Q: The target is a MORN repeat variant from Salipaludibacillus aurantiacus.

Target sequence: MVKYNVVKIEYHDKNGKKIKFDCQDVELFDNTPEYTGYWSAERVTYKDFRLTEKNRSQFIFYTDQHIRLEGRGAVQSNGQNGYSIIGEGELVRK

Starting binder sequence: SKREKAMELVQARDPDNLSEIADLLFDLLEEAADENEDDPDNAAFIEKLMDVFFDAVDEFYDIINSEGDKDEQAELLAQIFDKFEQIIEALAKQ

Folding the sequences together gives this model.
């Protein structure tokens, strides 16, 4: 399992508009090298992030080590701690 | 300036400068993307430079984690530093 600190997330909304937002305390867990399709981004903040309009998207993650990763994921609410993005396929370096 | 500092660090050819170089280059690329978001041709060019940047950083990590000898690594890294210079020069022409 590989862990990344995410500094920015990018996706396209239902209208195809590019949405980018800065992150703090977002961790990306990647088991793709050992188990294809198992990754998650945790503690995605609720503020300025309107995931209720789209529960699945292609997400781009920018890390503090300047690694960029892309994967399809599904949004899951974690109650009081914001959202998780649960991987549905490969997480690929881009 | 950020561009001038980035070029200085790249030309030093010191692998320990990667993190600072990458911070500066990413910042410059994001600024260029913002400045050119309304010009489709320039926006596409900046996205291509962004792709080259992340590919170069990935290759840099692959080289320093390889088991090659010191002279072989230095030669390969010089090629990566050349790519960083080309990105900086391309941004200066915008």

Nothing here is measured in a lab: all structures and outcomes are computed predictions.

The binder's helix 3 residue D58 forms a salt bridge with target R93. Is D58->N likely to hurt the interaction?

A: No, it should help, and this design becomes the baseline. N58 rests against R93 while binder D62 takes over the salt bridge, so the arginine probably gains a partner overall.

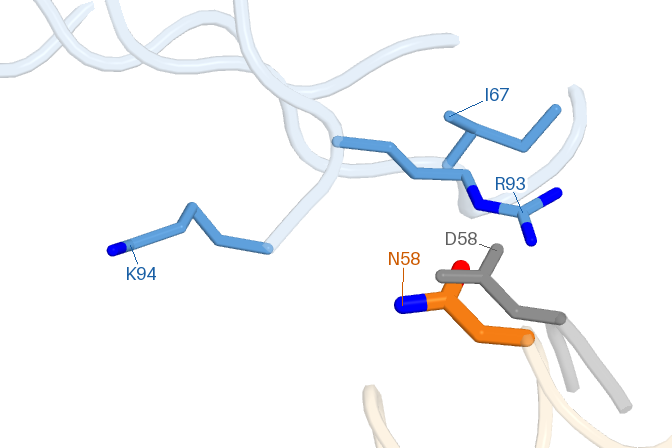
D58->N near target I67, R93 and K94, with the old side chain gray, the new orange and target residues blue. The close-ups each come from a single predicted structure, whose polar contacts are dashed; only those that persist from model to model count as bonds in the text.

Q: In helix 3, F54 lies against target Y62, H66 and R68, and D55 grazes K94. Does F54->Y + D55->N bind more tightly than the baseline?

A: No, predicted binding is far weaker, with no reliable placement on the target. An added hydroxyl may not fit among those residues, though D55->N could contribute.

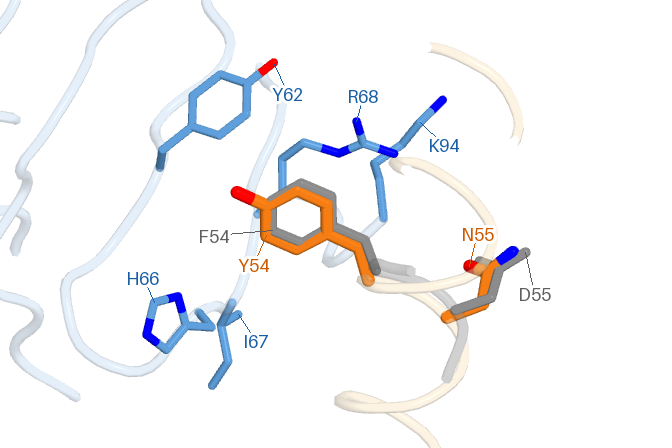
F54->Y + D55->N near target Y62, H66, I67, R68 and K94.

Q: Further along, binder Y61 touches target I67 and hydrogen-bonds to the Q65 backbone. How does F54->L + Y61->F change binding?

A: It sharply erodes predicted binding, leaving the docking uncertain. Leucine lacks the flat ring and phenylalanine the hydroxyl; either loss could matter.

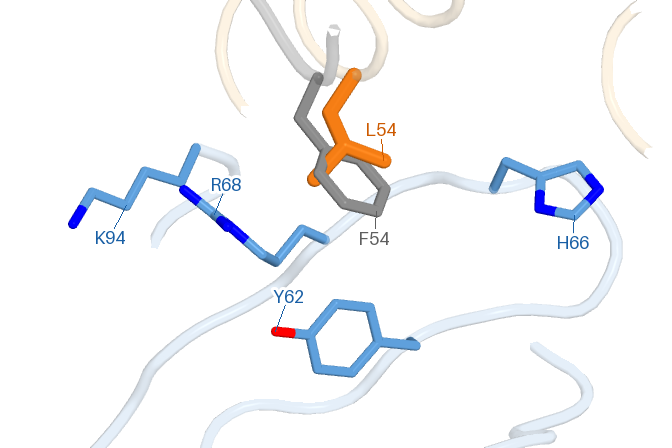
F54->L near target Y62, H66, R68 and K94.

Q: In helix 2, D23 hydrogen-bonds to target H66, and F26 touches K8 and Y62; helix 3's E47 pairs with target K18. Is D23->F + F26->Y + E47->L + F54->M likely to hurt?

A: Yes, badly: no convincing complex is predicted. Altering both phenylalanines may disrupt the packing around target Y62, but no replacement can be singled out.

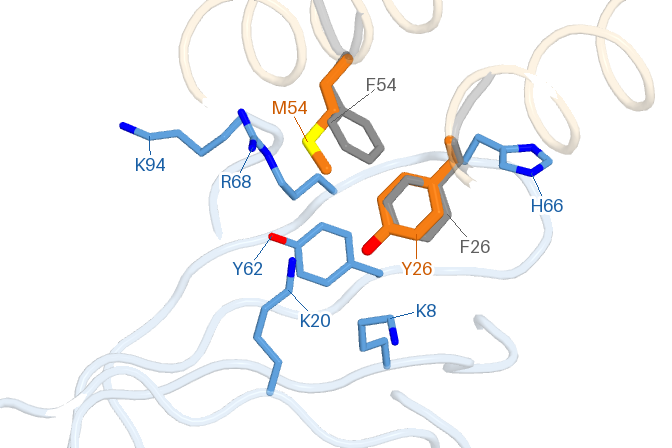
F26->Y + F54->M laid onto the earlier pose, near target K8, K20, Y62, H66, R68 and K94.

Q: Does Y61->M alone, at the residue meeting target Q65 and I67, bind more tightly?

A: No, modelled binding is weaker. Methionine only brushes target Q65, H66, I67 and R93, apparently giving up the hydrogen bond without a firm contact in exchange.

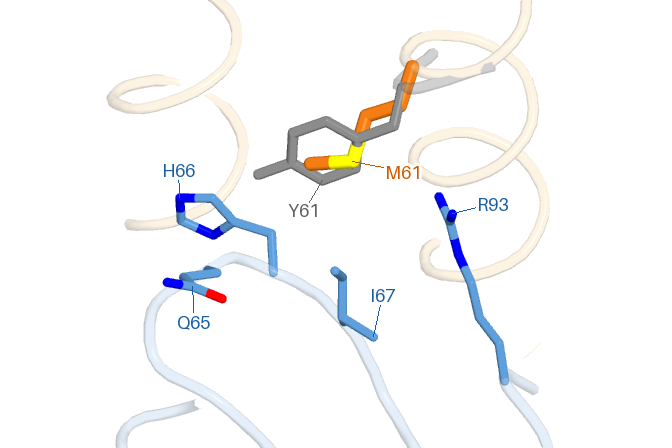
Y61->M near target Q65, H66, I67 and R93.

Q: Neither A33 in helix 2 nor E67 in a binder loop consistently touches the target. What does A33->D + E67->G do?

A: It boosts predicted binding and becomes the baseline. D33 forms salt bridges with target K18 and K20, the likely source of the gain, though G67, still out of contact, could act indirectly. Binder N58 gains a hydrogen bond to R93 as D62 loses its bridge.

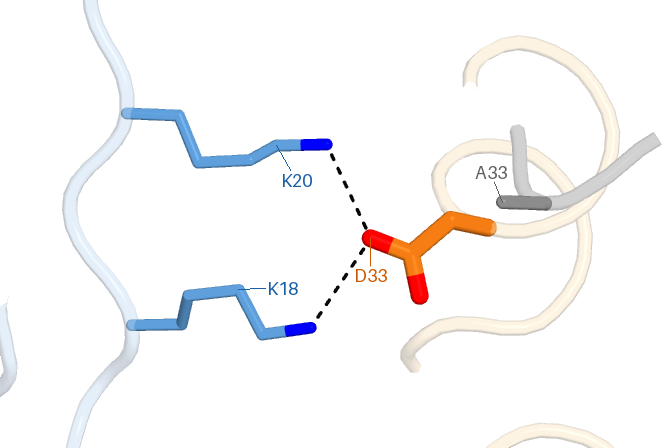
A33->D near target K18 and K20.

Q: In helix 3, E47 now has no lasting contact, and M50 skims target R68. Is E47->D + M50->K likely to hurt?

A: No, it should help, and both carry forward. D47 pairs with target K18, while K50 bridges to E10 and hydrogen-bonds to Y62. Together these seem to outweigh K50's closeness to the positive K18 and K20.

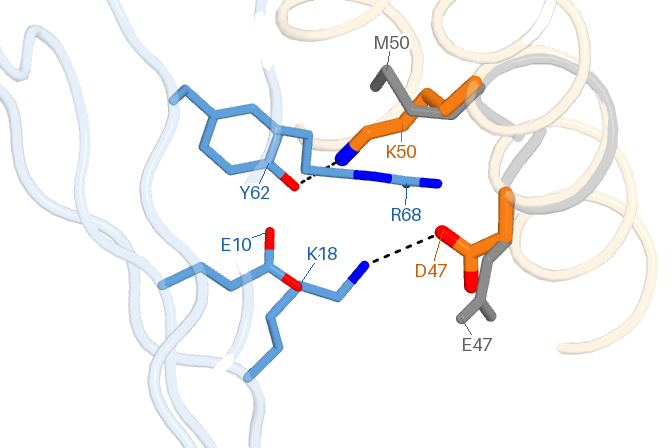
E47->D + M50->K near target E10, K18, Y62 and R68.

Q: Helix 2's E30 forms salt bridges with target K8 and K20. Does E30->L bind more tightly?

A: No, computed binding is weaker. Leucine reaches target Y62 but cannot pair with lysines, and binder D33 loses K18. In this setting, the new packing probably fails to repay those losses.

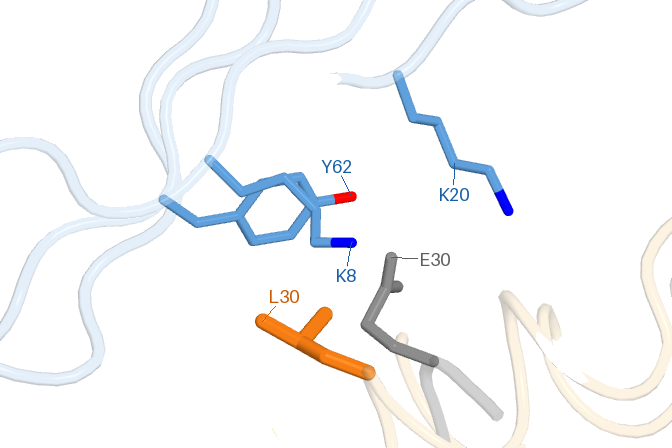
E30->L near target K8, K20 and Y62.

Q: E72, in helix 4, has no regular target contact. How does E72->D change binding?

A: It leaves predicted binding about as is, and the baseline stays. D72 keeps the charge and makes no contact either, which plausibly explains it.

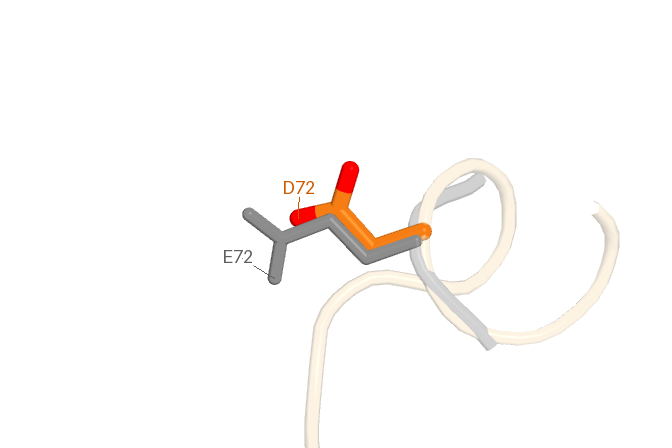
E72->D, with no target residue close enough to draw.

Q: In helix 2, A22 touches target H66 and D34 pairs with K20; K50 and F54 both meet target Y62. Is A22->G + D34->E + K50->H + F54->N likely to hurt?

A: Yes, severely, and the predicted docking becomes unreliable. Small, polar asparagine seems a poor substitute for the ring, but glycine could also loosen the helix, and histidine may lose the bridge to target E10.

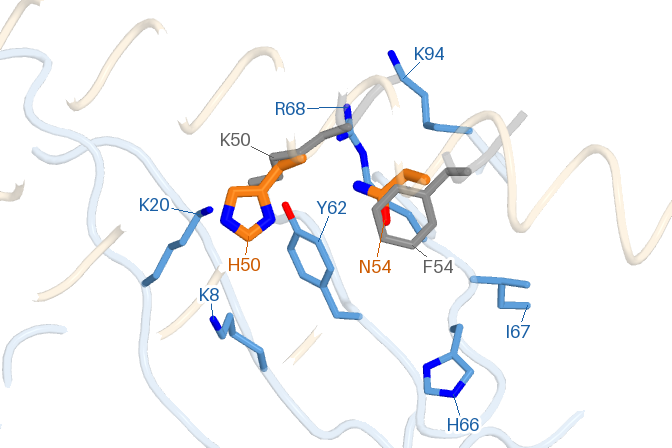
K50->H + F54->N near target K8, K20, Y62, H66, I67, R68 and K94.

Q: D33 pairs with target K18 and K20, and helix 3's D51 with R68. Does D33->E + D51->E bind more tightly?

A: No, it is expected to bind more weakly. Both keep their bridges, but E33 nears the negative target E10, and the binder's D47 and K50 lose their bridges. The extra length probably upsets this charge network.

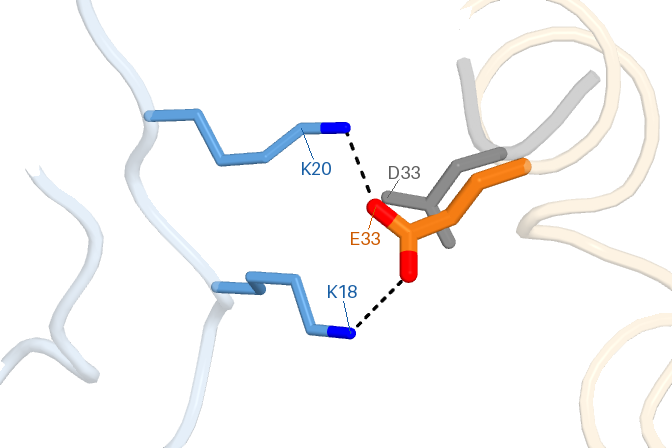
D33->E near target K18 and K20.

Q: What does E30->Y do at the glutamate bridging target K8 and K20?

A: It greatly erodes predicted binding. Tyrosine leans on both lysines without balancing their charge, and binder D23 loses a backbone hydrogen bond with target H66. Lost charge pairing and added bulk may both count.

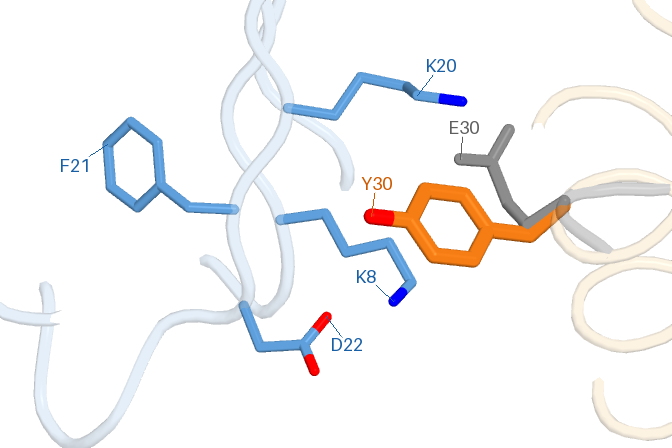
E30->Y near target K8, K20, F21 and D22.

Q: D33 and D34 pair with target lysines, F54 meets Y62, H66 and R68, and D55 grazes K94. Is D33->R + D34->Y + F54->L + D55->R likely to hurt?

A: Yes, heavily; the prediction finds no dependable binding position. Arginines facing target lysines probably repel, and the ring at 54 is gone too.

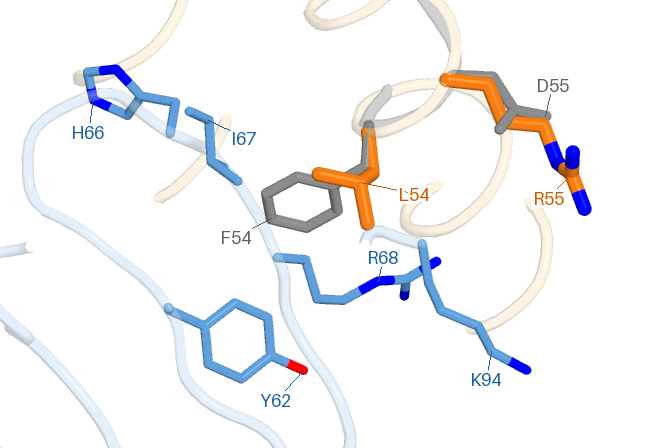
F54->L + D55->R laid onto the earlier pose, near target Y62, H66, I67, R68 and K94.

Q: F26 sits against target K8 and Y62, and N58 hydrogen-bonds to R93. Does F26->R + N58->L bind more tightly?

A: No, modelled binding is far weaker, and the binder moves. R26 ends up near the like-charged target R56, L58 touches Q76, and binder E30 loses K8. Removing two anchors together probably explains the shift.

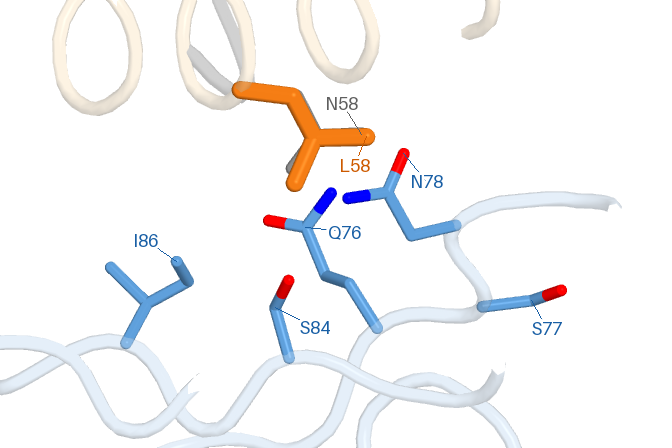
N58->L with the old binder laid onto the new pose, near target Q76, S77, N78, S84 and I86.

Q: D23 hydrogen-bonds to target H66, E30 pairs with K8 and K20, Y61 bonds to the Q65 backbone, and helix 4's I80 makes no persistent contact. How does D23->A + E30->L + Y61->L + I80->V change binding?

A: It boosts predicted binding and becomes the baseline. A23 nestles against target H66, L30 against K8 and Y62, and L61 against R93, while V80 stays out of contact. Binder F26 trades K8 for V7 and H66. Since E30->L alone fares worse, these nonpolar contacts may work as a group, though no one replacement can take the credit.

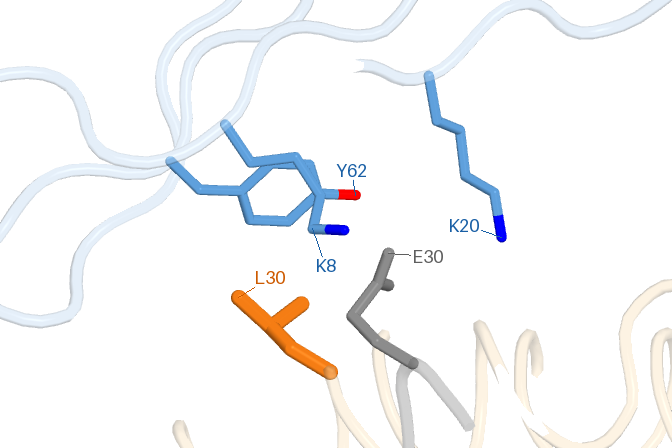
E30->L near target K8, K20 and Y62.

Q: L30 now touches target K8 and Y62, and N58 still bonds to R93. Is L30->M + N58->R likely to hurt?

A: Yes, predicted binding falls steeply. M30 keeps the same partners, but R58 turns to target K94, bonding to its backbone, and binder L61 and D62 are left without R93. Repulsion between the arginines is a plausible cause, though M30 may contribute.

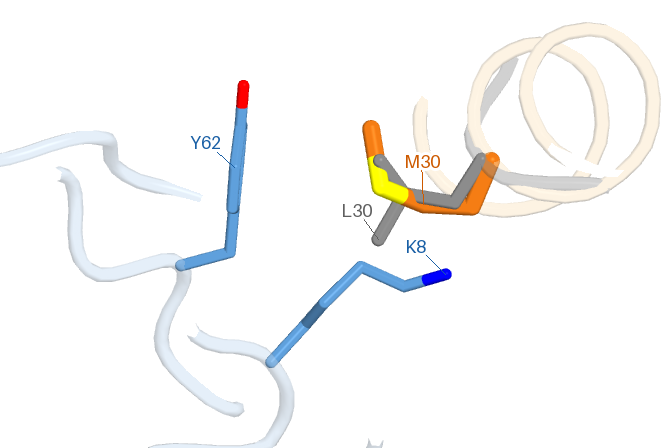
L30->M near target K8 and Y62.

Q: A23 touches target H66, F26 meets V7, Y62 and H66, helix 3's F53 brushes H66, and L61 rests on R93. Does A23->L + F26->Y + F53->S + L61->H bind more tightly?

A: No, predicted binding is far weaker, with no trustworthy arrangement of the pair. Larger residues may crowd target H66, and serine could weaken the binder's own core.

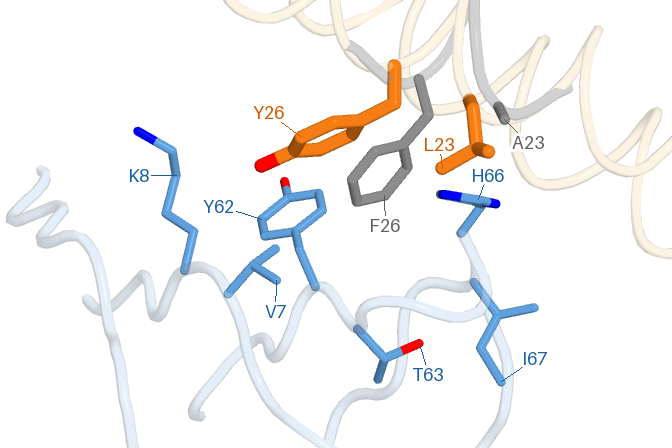
A23->L + F26->Y laid onto the earlier pose, near target V7, K8, Y62, T63, H66 and I67.

Q: Which design comes out best?

A: The one carrying D23->A + E30->L + A33->D + E47->D + M50->K + D58->N + Y61->L + E67->G + I80->V. It is predicted to bind far better than the start, with a confidently modelled interface.

Final binder sequence: SKREKAMELVQARDPDNLSEIAALLFDLLLEADDENEDDPDNAAFIDKLKDVFFDAVNEFLDIINSGGDKDEQAELLAQVFDKFEQIIEALAKQ

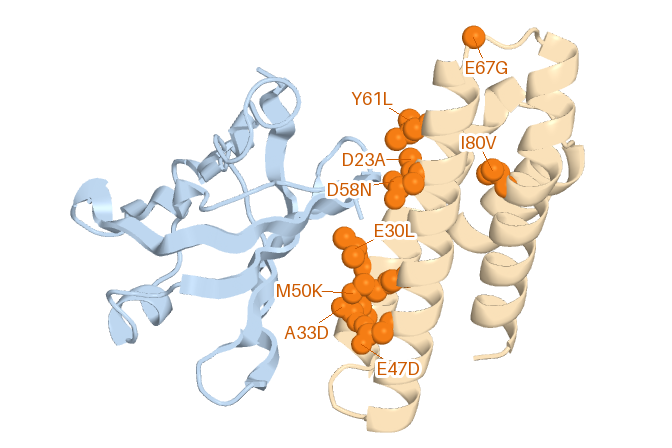
The final complex, with the target pale blue, the binder pale orange and side chains differing from the start as orange spheres.

Q: What does this target want from a binder?

A: The predictions favor a nonpolar patch on helices 2 and 3, covering the target's strands around Y62 and H66. Binder F26 and F54 appear central: every design replacing either fares far worse, although always with other replacements present. A23 and L30 extend the patch, but leucine at 30 is favored only in combination.

Around it, they favor matched charges: binder D33, D34 and E37 toward target K8 and K20, D47 toward K18, D51 toward R68, and K50 toward E10. Target R93 is best served by neutral N58, nonpolar L61 and acidic D62.

They disfavor tyrosine at binder position 30, methionine at 61, lengthening the acids at 33 and 51 together, and, less certainly, arginines facing the target's positive residues.